The target is cathepsin L (CTSL), a lysosomal cysteine protease, and the binder is a helical miniprotein of 71 residues.

Target sequence: MTGLKISANPTPGKPFVPTVEAGRLPDTMNWTALGYVTEVGNQGQCGSCWAFSVIGALEGQWFRAHQKLVPLSVQDLMDCSTSVGNQGCEGGLIDKSYEFIRKHHGIDTWKSYPYVGKNEKCRFNNATIGATCRGYTDIKKGNEDDLYVAVGSIGPVAVAIDGNQASFGMYKSGVYDEPQCSSTILSHTLLVTGYGTYKGKQYWLAKNSWGTSWGMNGYIMMSRNKKNQCGIANLASYPMV

Starting binder: MSEFEQMYRQLQQLVKGLSPEDQEEMREYMERLRELLERMRAGGDDDAEDEAEFRALIREAMRMYLEAIPQ

The site on the target combines helices and loops. One stretch runs from Thr19 to Tyr36 and includes Arg24, Pro26, Met29 and Leu34. Phe63, Arg64, Gln67 and Ser153 complete the surface, which the binder meets chiefly with its first and third helices and its C-terminal tail.

All structures and effects on binding here come from computational prediction, not from measurement. Each round makes one or more mutations in the best design so far, called the reference, and is judged against it.

## Round 1: R59F

Arg59, in the binder's third helix, rests against the target's Phe63. With R59F, the binder is predicted to hold more tightly, and this variant becomes the reference.

Phe59 keeps the Phe63 contact and also reaches the target's Arg64 and Gln67. A hydrophobic ring probably suits this patch better than a positive charge placed near another arginine.

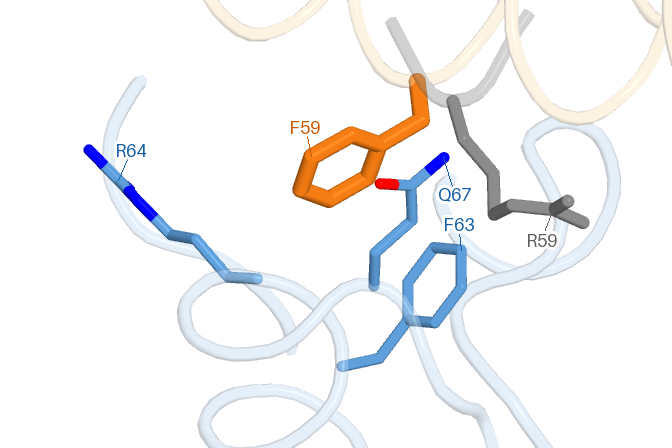
R59F beside the target's Phe63, Arg64 and Gln67, with the old side chain gray, the new one orange and target residues blue. Only one of the repeated predictions is pictured each time, with dashes for its possible hydrogen bonds; only those that persist from model to model count as bonds in the text.

## Round 2: Q10M/I58M

Gln10, in the binder's first helix, hydrogen-bonds to the backbone of the target's Thr28 and Asn30 and lies against Met29 and Leu34. Ile58, in the third helix, only grazes Leu34. Predicted affinity worsens, so the reference stays.

Met10 touches the same target residues without the hydrogen bonds, and Met58 remains peripheral. The binder shifts, with its Gln13 gaining a hydrogen bond to the target's Asp27 and its Phe59 leaving Arg64. Losing the glutamine amide is a plausible cause, though the two mutations are not separated.

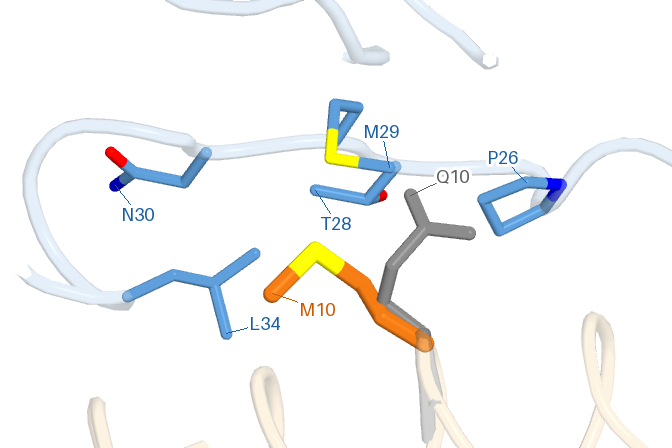
Q10M near the target's Thr28, Met29, Asn30 and Leu34, with the old binder laid onto the new pose.

## Round 3: M7R

Met7, in the binder's first helix, brushes the target's Ala33, Leu34 and Gly35. M7R sends predicted binding sharply downward and is discarded.

Arg7 presses against Leu34, while the binder's Gln10 loses its hydrogen bond to Asn30. A charged group may be poorly accommodated beside these nonpolar residues.

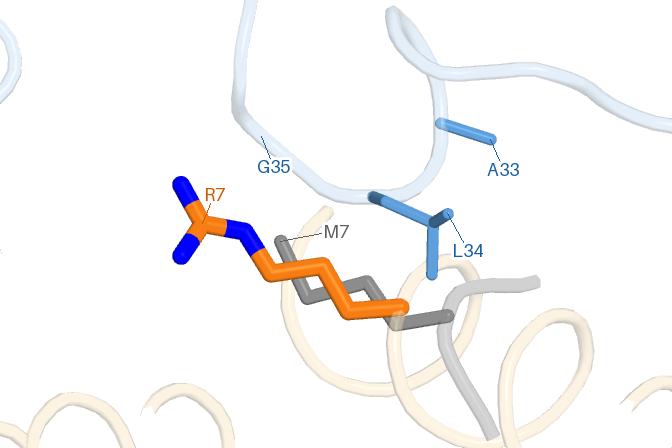
M7R beside the target's Ala33, Leu34 and Gly35.

## Round 4: F59Y/E60R/Y65F

All three positions are in the binder's third helix. Phe59 contacts the target's Phe63, Arg64 and Gln67, Glu60 has no lasting partner, and Tyr65 skims Arg24 and Pro26. The modelled complex is far less stable, and none of the mutations is kept.

The binder can no longer be placed reliably, so there are no new contacts to interpret. An added hydroxyl, a reversed charge and a removed hydroxyl arrive together, and any of them could be responsible.

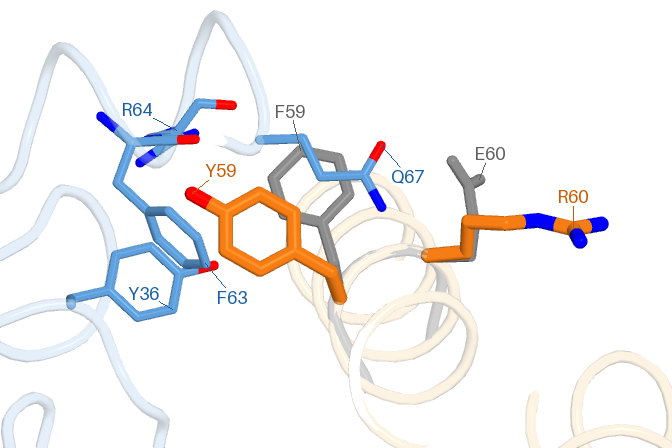
F59Y and E60R with the target's Tyr36, Phe63, Arg64 and Gln67, the variant laid onto the earlier design's pose.

## Round 5: I69L

Ile69, in the binder's tail, sits against the target's Val20 and Ser153. The prediction for I69L is a gain in binding, and it joins R59F in the reference.

Leu69 has the same partners, so the contacts alone do not explain the gain. Leucine branches farther from the backbone than isoleucine, which may let it settle more comfortably.

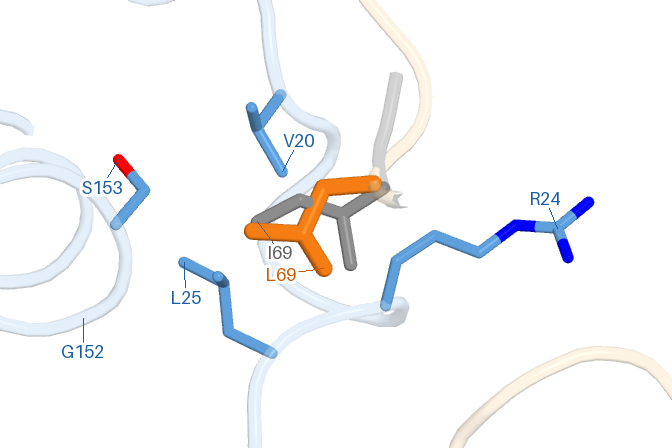
I69L among the target's Val20, Arg24, Leu25, Gly152 and Ser153.

## Round 6: L14F

Leu14, in the binder's first helix, lies against the target's Pro26 and Met29. The model suggests that L14F severely hinders recognition of the target, and the leucine stays.

No dependable binding arrangement emerges. Both side chains are hydrophobic, so the likely problem is shape: a rigid ring may not fit where leucine does.

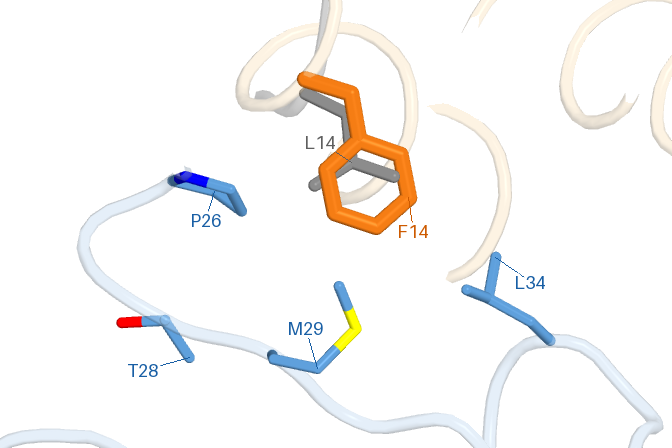
L14F near the target's Pro26, Thr28, Met29 and Leu34.

## Round 7: Q10G

The binder's Gln10 bonds to the target backbone at Thr28 and Asn30 and touches Met29 and Leu34. With Q10G, binding is predicted to be much looser, and the reference is unchanged.

The binder's position becomes uncertain. This single mutation shows that the predictions depend heavily on Gln10. Glycine removes both its hydrogen bonds and its packing, and may also weaken the helix.

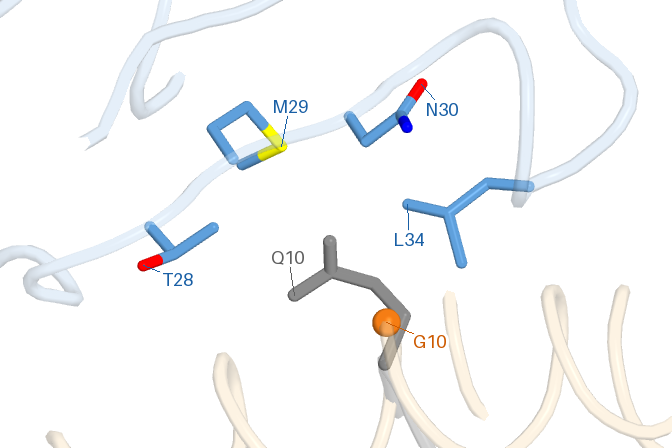
Q10G beside the target's Thr28, Met29, Asn30 and Leu34.

## Round 8: D22E/F59L/L69F

Asp22, in the binder's second helix, makes no persistent contact. Phe59 meets the target's Phe63, Arg64 and Gln67, and Leu69 meets Val20 and Ser153. Computed affinity improves, and all three mutations enter the reference.

Glu22 forms a salt bridge with the target's Arg24, presumably because it reaches farther than aspartate. Leu59 retains Phe63 and Gln67 but not Arg64, while Phe69 adds Arg24 and Leu25 to its neighbours. Elsewhere, the binder's Tyr65 hydrogen-bonds to the backbone of Gly152, Gln71 meets Arg64, and Met7 eases away from Leu34. The salt bridge is an appealing explanation, but the credit belongs to the set.

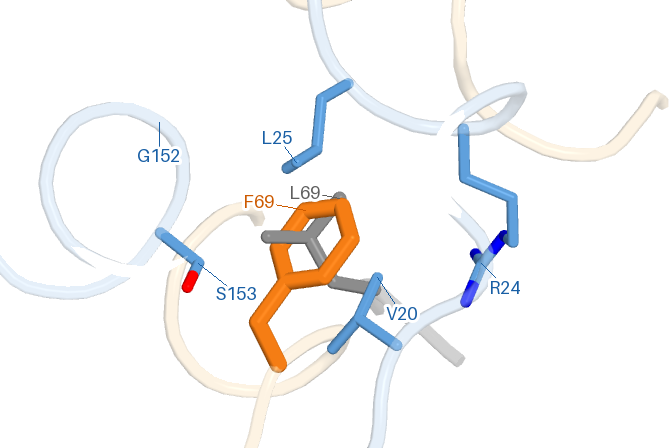
L69F among the target's Val20, Arg24, Leu25, Gly152 and Ser153.

## Round 9: Q10F/E22W/M62Y

The binder's Gln10 bonds to the target backbone, and Glu22 pairs with Arg24. Met62, in the third helix, nestles against the target's Trp31, Leu34 and Tyr36. Predicted binding falls steeply, and the set is rejected.

The model finds no convincing placement. Bulky aromatics remove the glutamine amide and the acidic charge at once, and may crowd the surface under position 62. Their separate costs are unknown.

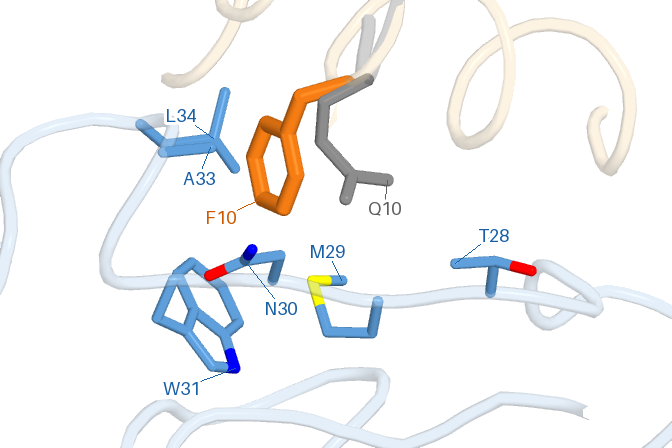
Q10F near the target's Thr28, Met29, Asn30 and Leu34, with the variant laid onto the earlier design's pose.

## Round 10: Q10E/E22A/F69L

Gln10 and Glu22 hold the same polar links to the target, and the binder's Phe69 touches Val20, Arg24, Leu25 and Ser153. The complex is predicted to be much less stable, so the reference stands.

Glu10 lies against the target's Ala33 and Leu34 without the backbone hydrogen bonds. Glutamate resembles glutamine in shape, but its charged side chain cannot donate a hydrogen bond. Ala22 loses the salt bridge, Leu69 keeps only Val20 and Ser153, and the Tyr65 and Gln71 contacts from round 8 disappear. The lost polar links probably matter, although no mutation is isolated.

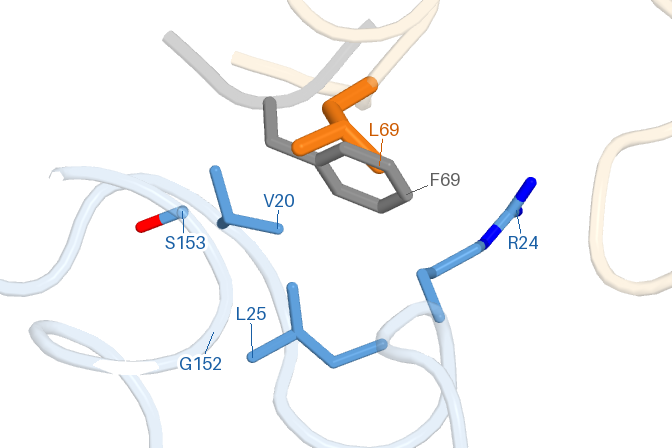
F69L near the target's Val20, Arg24, Leu25 and Ser153, with the old binder laid onto the new pose.

## Round 11: L14M/L18D

The binder's Leu14 contacts the target's Pro26 and Met29, while Leu18, in the loop after the first helix, just reaches Arg24. The computed result is a loss of binding, and neither mutation is carried forward.

Met14 keeps both partners and adds Leu34, but Asp18 finds no stable partner, even with Arg24 nearby. The binder's Phe69 loses Arg24, and its Gln71 moves from Arg64 to Met240 and Val241. Methionine may fit less well, or the aspartate may disturb the binder's own packing.

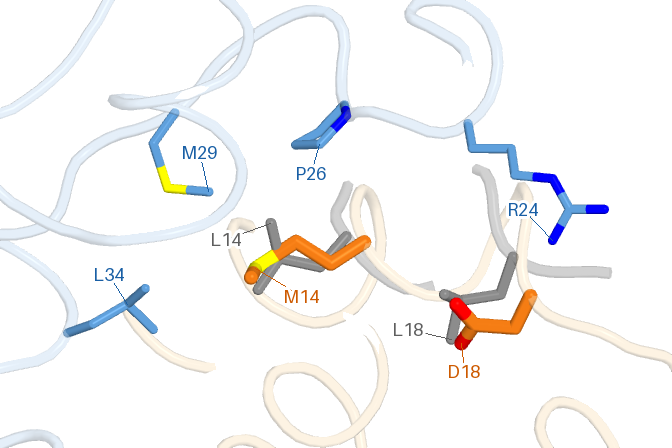
L14M and L18D with the target's Arg24, Pro26, Met29 and Leu34.

## Round 12: M7R

In the current reference, the binder's Met7 lightly touches the target's Ala33 and Leu34. The model suggests that M7R strongly hinders recognition here too, and methionine is retained.

Arg7 only grazes Ala33, Leu34 and Gly35, and the contacts do not account for so large a drop. Seeing it in two backgrounds suggests that arginine itself is unsuitable, perhaps because of its charge.

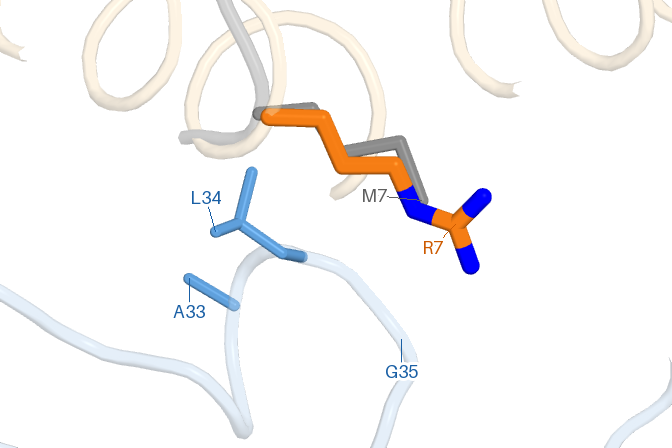
M7R near the target's Ala33, Leu34 and Gly35.

## Round 13: E51R/F69L

Glu51, in the binder's third helix, has no regular contact with the target, while Phe69 touches Val20, Arg24, Leu25 and Ser153. This variant is predicted to bind more tightly and becomes the reference.

Arg51 also stays off the target, and Leu69 meets just Val20 and Ser153. New hydrogen bonds join the backbone of the binder's Leu59 to Gln67 and that of Pro70 to Thr19. Meanwhile Leu14 loses Met29, Tyr65 loses Gly152, and Gln71 loses Arg64. The smaller residue may let the tail reseat, or Arg51 may act indirectly. Either way, F69L is compatible with a gain, which points suspicion in round 10 toward the other two mutations.

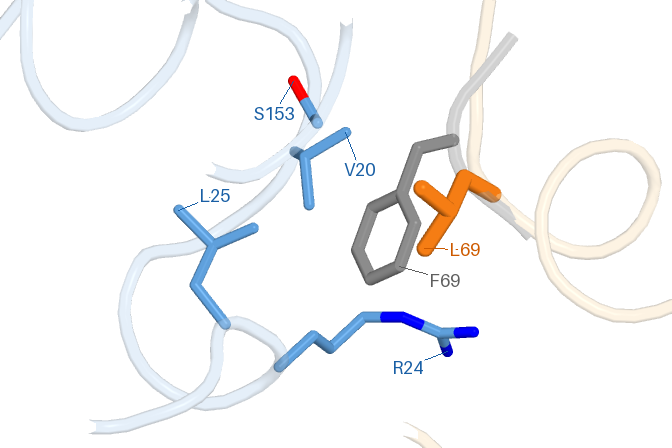
F69L beside the target's Val20, Arg24, Leu25 and Ser153.

## Round 14: D50Q

Asp50, in the binder's third helix, makes no sustained contact with the target. D50Q leaves predicted affinity about the same and is not adopted.

Gln50 is likewise out of contact, which probably explains the indifference. The hydrogen bond between the binder's Pro70 and the target's Thr19 disappears, suggesting that it contributes little.

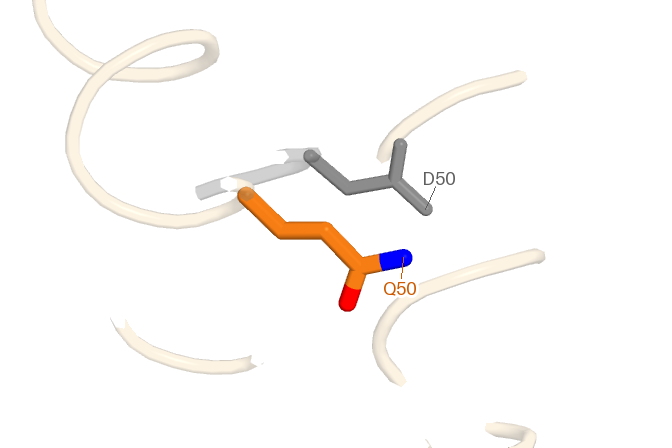
D50Q, with no target residue close enough to be drawn.

## Round 15: L11F

Leu11, in the binder's first helix, has no consistent partner on the target. With L11F, predicted binding moves neither up nor down appreciably, so the reference remains.

Phe11 merely brushes the target's Leu34. There seems to be room for a ring here, but little for it to gain.

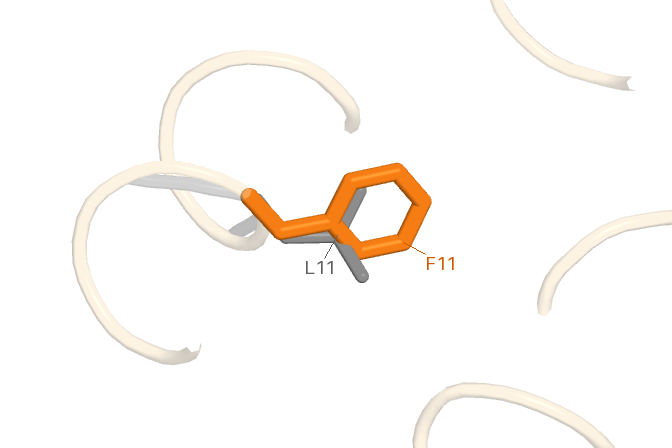
L11F, with no target residue close enough to be drawn.

## The resulting design

The best design is the reference from round 13, which differs from the start by D22E/E51R/R59L/I69L. It is predicted to bind far better than the starting binder, and its interface is modelled with confidence.

Final binder: MSEFEQMYRQLQQLVKGLSPEEQEEMREYMERLRELLERMRAGGDDDAEDRAEFRALILEAMRMYLEALPQ

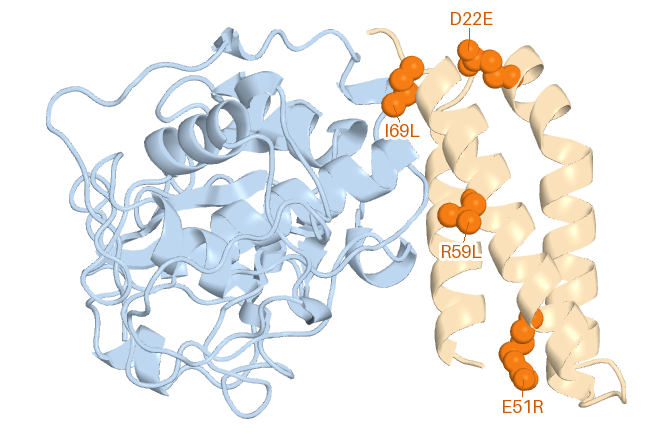
The whole final complex, with the target pale blue, the binder pale orange and the side chains that differ from the start shown as orange spheres.

## What this target wants

The predictions favor a largely hydrophobic interface with a few well-placed polar groups. In the binder's first helix, they favor glutamine at position 10, bonding to the target backbone at Thr28 and Asn30, and leucine at 14 against Pro26. Glutamate at 22 can pair with the target's Arg24, though its benefit is never tested alone.

In the third helix, they favor leucine or phenylalanine at 59, against the target's Phe63 and Gln67. The binder's Met62 covers Trp31 and Leu34, Leu66 lies against Arg64, and Pro70 meets Thr19 and Val20. These three are original residues whose alternatives are largely unexplored. At 69, facing Val20 and Ser153, leucine is preferred to isoleucine, and phenylalanine also appears in an improved design.

The predictions argue against replacing Gln10, putting phenylalanine at 14 or putting arginine at 7. The mutations tried at positions 11 and 50, which have little or no contact with the target, offer no predicted benefit.